Researcher: The target is a DUF3224 domain-containing protein from Actinomycetes, possibly just one domain: MTNTFTMRTWDEKVVSGPEDGPRYAHAHATFTYSGLIEGESACDYLLYYPGEGYTGSPQTAPGFERIEGSVDGRKGSFVIRHDVAYGADGIRGTFTVVEGSGTGELAGLSGTGTIGGVSETVNYTFDHRL

The starting antibody Fv is: VH: QVQLQESGPGLVAPSQSLSITCTVSGFSSDVLFINWVRQPPGKGLEWLGMILFGDGSAYNSALKSRLSISKDNSKSQVFLKMNSLHTDDTARYYCAREVSIDKQYWGQGTTLTVSS VL: DIVLTQSPASLSASVGETVTITCRASGNINDLVAWYQQKQGKSPQLLVYYSDDLVDGVPSRFSGSGSGTQYSLKINSLQPEDFGSYYCQHVNFFSTTFGGGTKLEIK

Structure prediction before any mutation:
Amino acid sequence: MTNTFTMRTWDEKVVSGPEDGPRYAHAHATFTYSGLIEGESACDYLLYYPGEGYTGSPQTAPGFERIEGSVDGRKGSFVIRHDVAYGADGIRGTFTVVEGSGTGELAGLSGTGTIGGVSETVNYTFDHRL
Amino acid sequence: QVQLQESGPGLVAPSQSLSITCTVSGFSSDVLFINWVRQPPGKGLEWLGMILFGDGSAYNSALKSRLSISKDNSKSQVFLKMNSLHTDDTARYYCAREVSIDKQYWGQGTTLTVSS
Amino acid sequence: DIVLTQSPASLSASVGETVTITCRASGNINDLVAWYQQKQGKSPQLLVYYSDDLVDGVPSRFSGSGSGTQYSLKINSLQPEDFGSYYCQHVNFFSTTFGGGTKLEIK
Repeated sequence: MTNTFTMRTWDEKVVSGPEDGPRYAHAHATFTYSGLIEGESACDYLLYYPGEGYTGSPQTAPGFERIEGSVDGRKGSFVIRHDVAYGADGIRGTFTVVEGSGTGELAGLSGTGTIGGVSETVNYTFDHRL
Repeated sequence: QVQLQESGPGLVAPSQSLSITCTVSGFSSDVLFINWVRQPPGKGLEWLGMILFGDGSAYNSALKSRLSISKDNSKSQVFLKMNSLHTDDTARYYCAREVSIDKQYWGQGTTLTVSS
Repeated sequence: DIVLTQSPASLSASVGETVTITCRASGNINDLVAWYQQKQGKSPQLLVYYSDDLVDGVPSRFSGSGSGTQYSLKINSLQPEDFGSYYCQHVNFFSTTFGGGTKLEIK
């Protein structure tokens, strides 16, 4: 079983600062999950760009993502909090389930994971507990 | 199935501008990770740039001053624009999509000739 | 910017021979190396990613290796369909670069 998610939509707007300099952007993204997690999600990031474009240092983008579907066959929804970094070797990040966010069969879900990838399909790990 | 199709003017005079369109079909996402690559006749591959998520773009630094890459998600199209053409820009121009690191799709390419 | 120096630029070999193409990077590229085959008149096709992982359907006579700044593509027991051009590529999220290419011709 390969644990992946794929971007479906990405809507990004500068919310503070100039378009061609240091700025913050809000990104609203949607993803489709396969593997241990199956379902659809919406994620909201706050992105920091220290200068023009995607300059050479990795950036950390905090985000909250609501996932609806299943974990290991158990149905419900949950929220993860994560940090994403962009860098020379792609997207990397970690995430943690927001305590108390699970619904349905996922009530009480906790856990942590990682993400990584260099393309629109991103690999993840998820070490969870119910 | 993902398919990519390049279309462009074929022949352009020096000093003029180029616009090539990549039309993408067969995928369920509106995020377009499209790279532009060119290949002069008998020569190697040269990466030109890419569209990123959102509306951002990254460019080959040697060509950045002459290039612009943009997209129209509603049409599933990505555009390569290049100004101040010279005969050295004669090449086959490809668009390519990297769905995952092990899965890529390339168009067949479109030939641009820059000649008086 | 990373520069890839690919060698040899051209290579003649017979069916059944083993050949090796090399790709040297101007700095450490952390196994983010891909190899492509391009037959005349066709688009490039990915063979190898992450330095040594074969794309599904690529014959096992192809293999990639290397680390750091030095990478290689090896083709064991050449077949008639293997001749064409080969490119190494450094892949990163915000840019990419190709080696100069190797033209593999059958004797």

Where do they meet?

Modeller: Along strand residues M7 to W10, Y86, I91 and T121, and loops carrying Y54, G87 to G90 and V118 to E120. Antibody residues are marked HC (heavy chain) or LC (light chain) and numbered sequentially along each; unmarked residues are the target's. All structures and changes in binding here are predictions, not measurements.

Researcher: LC F93, in CDR-L3, rests against G90, I91 and V118. What does LC F93L do?

Modeller: Predicted binding is about level, so the start remains the baseline. Leucine keeps those contacts and adds Y86, suggesting this hydrophobic patch needs no aromatic ring.

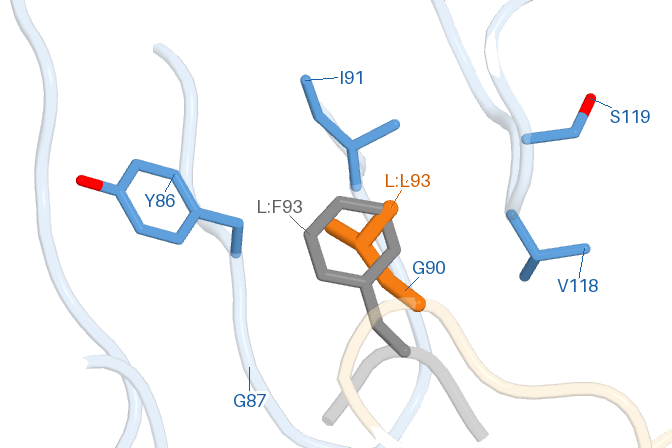
LC F93L near Y86, I91 and V118, with the old side chain gray, the new orange and target residues blue. These views use one predicted model apiece and draw its polar contacts as dashes; only those that persist from model to model count as bonds in the text.

Researcher: Next come HC S29E, HC D30Q and LC F94W. The serine touches R8, the aspartate R8 and T9, and the phenylalanine Y54, Y86 and G87.

Modeller: That variant is far less likely to bind, by the model. It has no reliable placement on the target, so the cause is unclear.

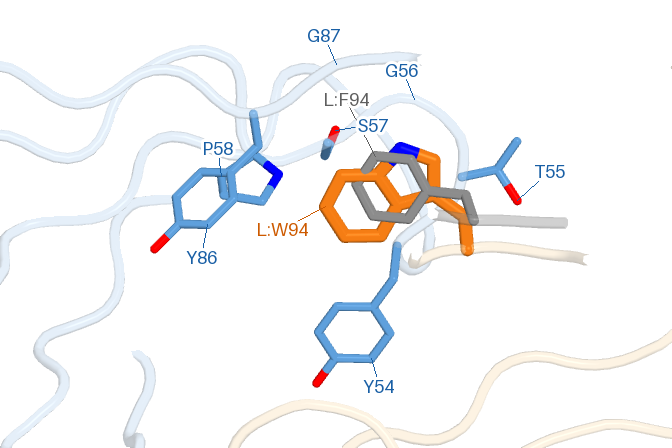
LC F94W beside Y54, Y86 and G87.

Researcher: Suppose LC F93L returns with HC L52I and HC I101M, at positions touching Y54 and V118 respectively?

Modeller: This is expected to be a stronger binder and becomes the baseline. Both HC replacements keep their partners, LC L93 again reaches Y86, and LC L32 gains V118. Hydrophobic fit may improve, though no single substitution can take credit.

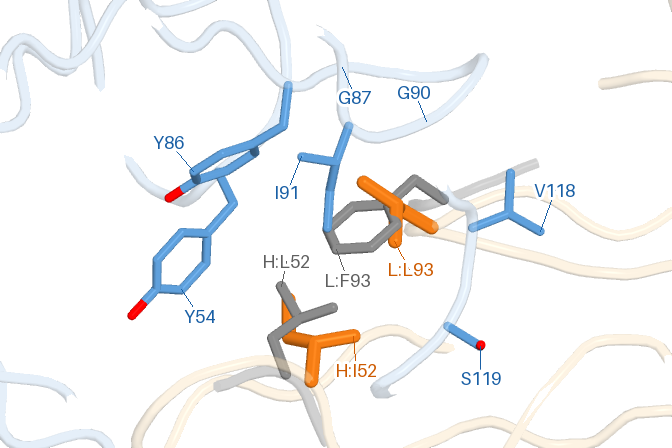
LC F93L and HC L52I with Y54, Y86, I91 and V118.

Researcher: LC L93 now lies against Y86, G90, I91 and V118. What about LC L93T?

Modeller: A weaker binder is expected, so leucine stays. Threonine trades that packing for hydrogen bonds to the G87 and G90 backbone, which apparently cannot replace a larger nonpolar surface.

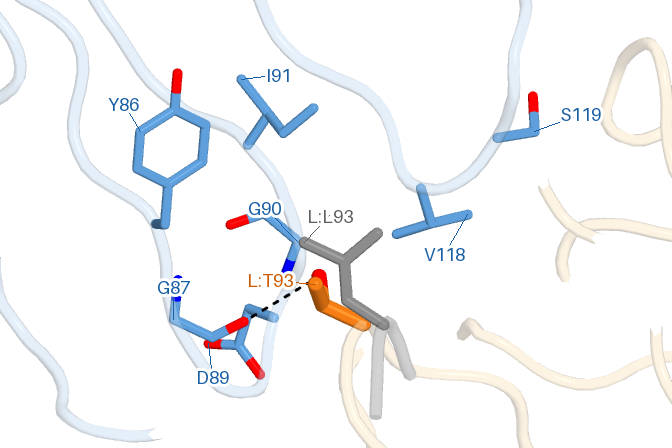
LC L93T among Y86, G87, G90 and I91.

Researcher: In CDR-H3, HC V99 hydrogen-bonds through its backbone to S119 and T121. How does HC V99D fare?

Modeller: By the model, it is much less likely to bind, and it is dropped. No dependable pose emerges. Aspartate suits strand-like pairing poorly and might repel nearby E120, but that is conjecture.

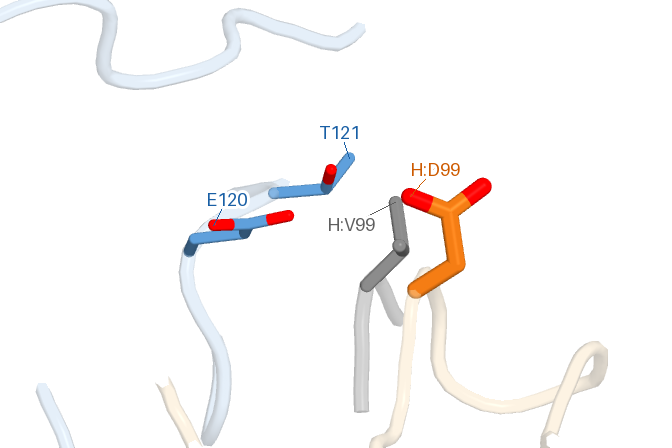
HC V99D beside E120 and T121.

Researcher: HC L32, in CDR-H1, only grazes E120. And with HC L32M?

Modeller: We expect a stronger binder, and methionine is kept. It settles against M7 and E120, while HC V99 also gains packing with E120. The longer, flexible side chain probably bridges a gap that leucine leaves.

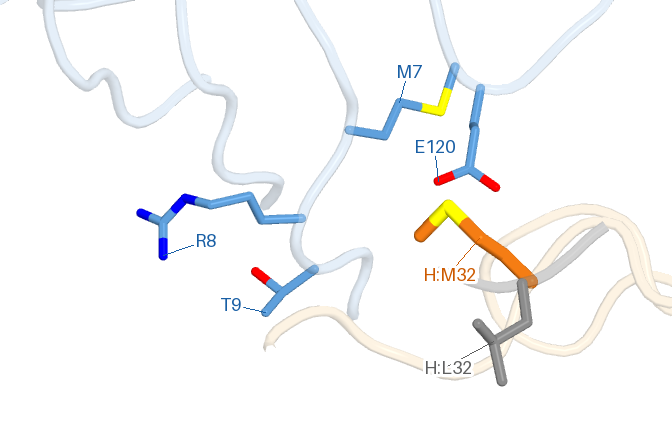
HC L32M near M7 and E120.

Researcher: Take HC R97L, V99Y and S100H together. The arginine forms a salt bridge with E120, the valine contacts S119 through T121, and the serine touches T121.

Modeller: Binding becomes far less likely, by the model, and the baseline stands. There is no trustworthy pose to inspect. Removing the salt bridge or crowding the backbone pairing could each contribute.

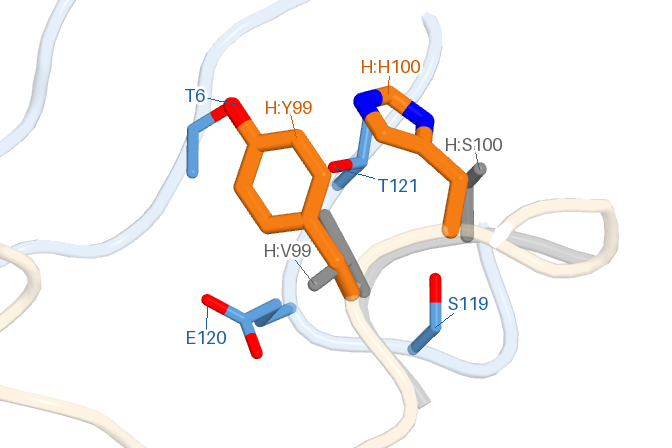
HC V99Y and S100H near S119, E120 and T121, overlaid on the baseline's pose.

Researcher: HC E98 makes only glancing contact with S119 and E120. What happens with HC E98R?

Modeller: It is expected to be a stronger binder and carries forward. Arginine leans on S119, LC N30 hydrogen-bonds to D89, and LC N92 shifts from A88 to Y86 and G87. Reversing the charge near acidic E120 plausibly helps, although no new salt bridge appears.

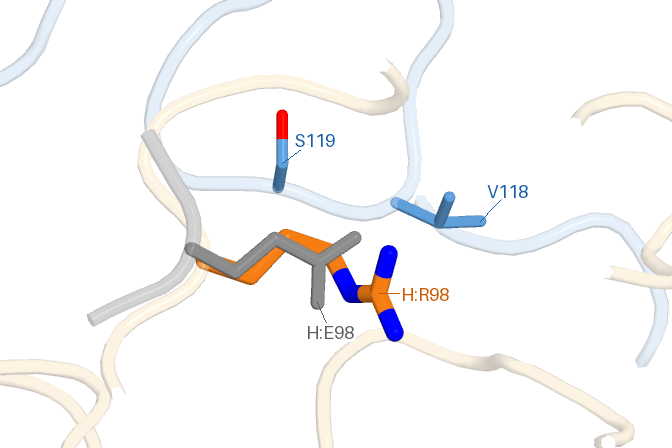
HC E98R beside V118 and S119.

Researcher: LC V55, in CDR-L2, has no lasting contact with the target. What of LC V55L?

Modeller: The model sees essentially no change, so valine remains. Leucine makes no lasting contact either.

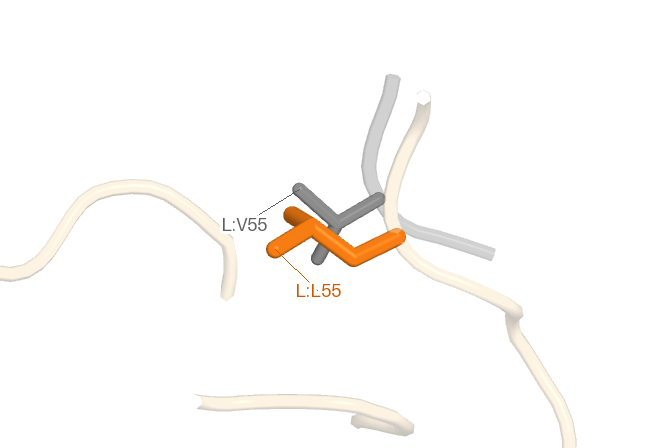
LC V55L, with no target residue close enough to draw.

Researcher: HC D30 pairs backbones with R8, touches T9 and now hydrogen-bonds to the W10 backbone. How about HC D30L?

Modeller: That is expected to be a much weaker binder and is set aside. Only the T9 contact survives, and HC S29 loses R8. Leucine's side chain cannot hydrogen-bond, which probably loosens the loop from this strand.

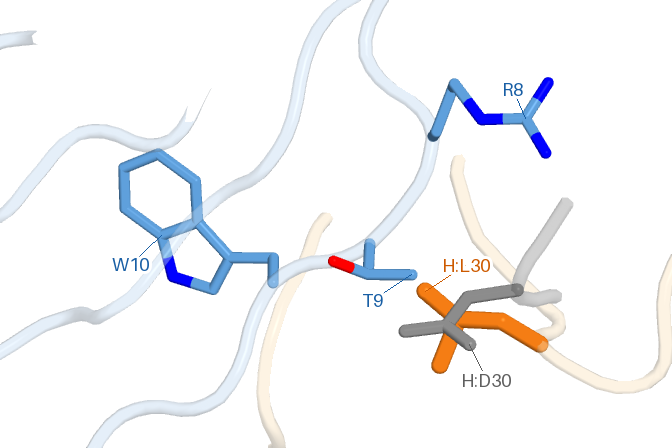
HC D30L along R8, T9 and W10.

Researcher: Consider HC S29N, HC D55L and LC L32I. The serine touches R8, the aspartate brushes Y54, and the leucine meets D89 and V118.

Modeller: It is about as likely to bind, by the model, leaving the baseline unchanged. Asparagine keeps R8, HC L55 reaches W10 and hydrogen-bonds to Y54, and isoleucine retains only V118. HC V31 engages M7 and R8, but HC D30 loses its W10 bond. Gains and losses may cancel.

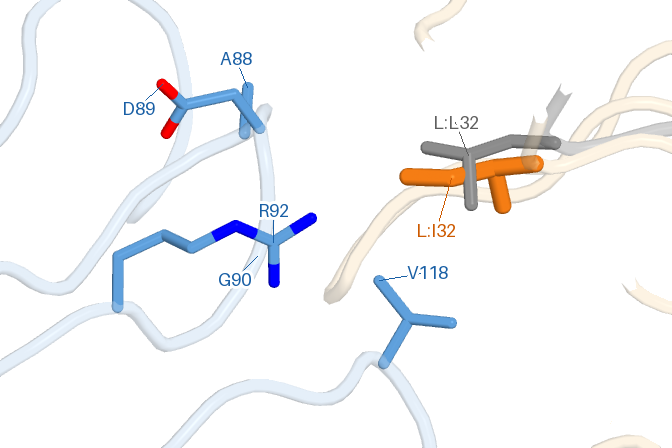
LC L32I near D89 and V118.

Researcher: HC Q104, in CDR-H3, makes no consistent target contact. What does HC Q104I bring?

Modeller: An expected stronger binder, which becomes the baseline. Isoleucine also stays off the target. HC F33 regains S119 and LC N30 packs against D89, while LC L93 loses V118 and S119. These shifts do not clearly explain the result; an indirect effect on loop shape is possible.

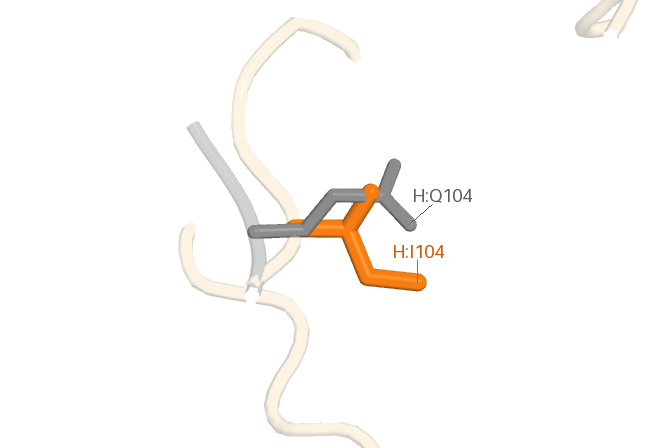
HC Q104I, with no target residue within drawing range.

Researcher: Now HC R97Y, LC L32P and LC L93M. The arginine pairs with E120, LC L32 touches D89 and V118, and LC L93 touches Y86 and I91.

Modeller: The model makes this far less likely to bind, so none is kept. Tyrosine hydrogen-bonds to E120 without a compensating charge, proline loses V118, and methionine adds V118 and S119. The missing salt bridge is a suspect, but so is proline's constraint on its loop.

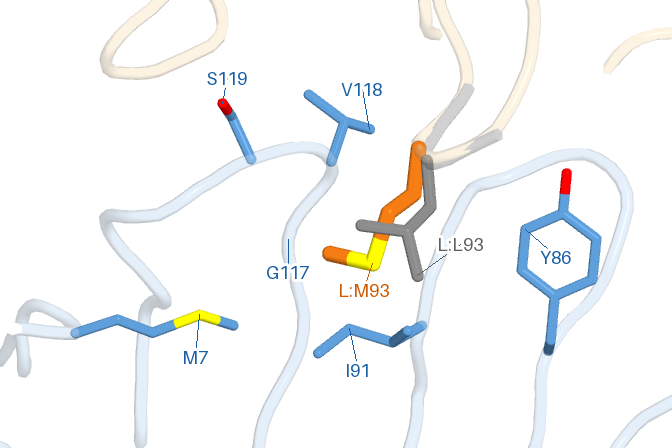
LC L93M among Y86, I91, V118 and S119.

Researcher: What about HC S29M, HC F53G and LC F94R? The serine touches R8, HC F53 rests on M7 and W10, and LC F94 on Y54 and Y86.

Modeller: A far weaker binder is expected, and the baseline holds. Methionine keeps R8, and arginine forms a salt bridge with E12 and hydrogen bonds to Y49 and Y86, but glycine hardly reaches the target. Losing both aromatic rings may outweigh the polar gains.

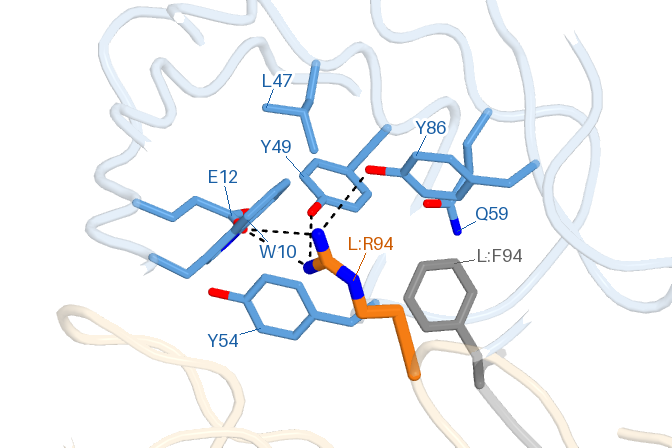
LC F94R near E12, Y49, Y54 and Y86.

Researcher: Back at HC D30, which contacts R8, T9 and W10, what does HC D30E do?

Modeller: Expected binding is much the same, and aspartate stays. Glutamate preserves all those interactions. Set beside the leucine trial, this suggests that the carboxylate matters more than its exact reach.

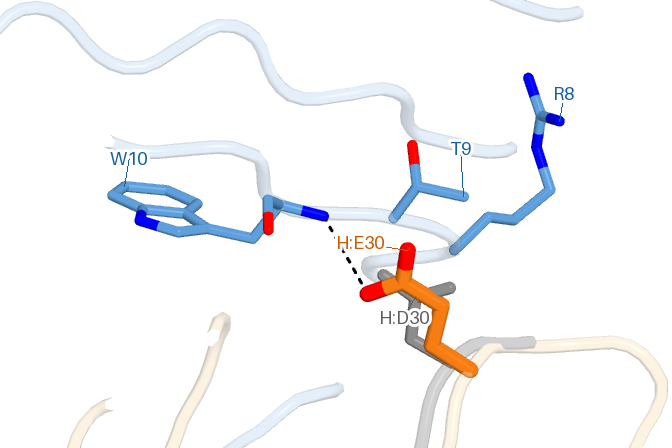
HC D30E along R8, T9 and W10.

Researcher: And HC F53L, HC G54D and LC L93Y? The phenylalanine meets M7 and W10, the glycine skims W10, and the leucine meets Y86 and I91.

Modeller: This variant is less likely to bind, by the model, and is not adopted. The new leucine and tyrosine keep their positions' partners. Aspartate hydrogen-bonds to the E12 backbone but sits near D11, so repulsion may contribute, though this trial cannot isolate it.

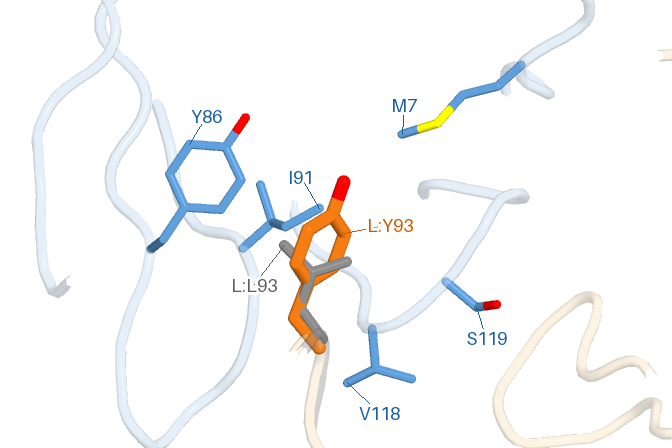
LC L93Y near Y86, I91 and V118.

Researcher: Which design comes out best overall?

Modeller: The one with HC L32M, L52I, E98R, I101M and Q104I plus LC F93L. It is expected to be a much stronger binder than the start, and its interface is confidently predicted: VH: QVQLQESGPGLVAPSQSLSITCTVSGFSSDVMFINWVRQPPGKGLEWLGMIIFGDGSAYNSALKSRLSISKDNSKSQVFLKMNSLHTDDTARYYCARRVSMDKIYWGQGTTLTVSS VL: DIVLTQSPASLSASVGETVTITCRASGNINDLVAWYQQKQGKSPQLLVYYSDDLVDGVPSRFSGSGSGTQYSLKINSLQPEDFGSYYCQHVNLFSTTFGGGTKLEIK

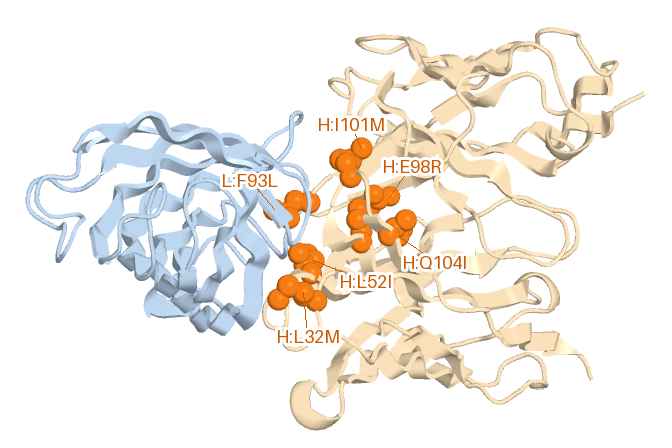
The whole final complex, target pale blue and binder pale orange, with side chains that differ from the start as orange spheres.

Researcher: So what does this target want from a binder?

Modeller: The predictions favor two backbone anchors with hydrophobic packing around them. One is an acidic residue at HC 30, along R8 to W10. The other is HC V99 against E120 and T121, with arginines at HC 97 and 98, the first forming a salt bridge to E120.

Around these, they favor methionine at HC 32 with HC F33 over M7 and E120, and leucine or phenylalanine at LC 93 against I91. The best design also has HC I52 on Y54, HC M101 on V118, and aromatic HC F53 and LC F94 on W10 and the tyrosines, though none of these is tested alone. Away from the interface, isoleucine is preferred to glutamine at HC 104.

They argue against leucine at HC 30, aspartate at HC 99 and threonine at LC 93, and more tentatively against losing HC R97, placing an acid near D11 or trading aromatic packing for polar contacts.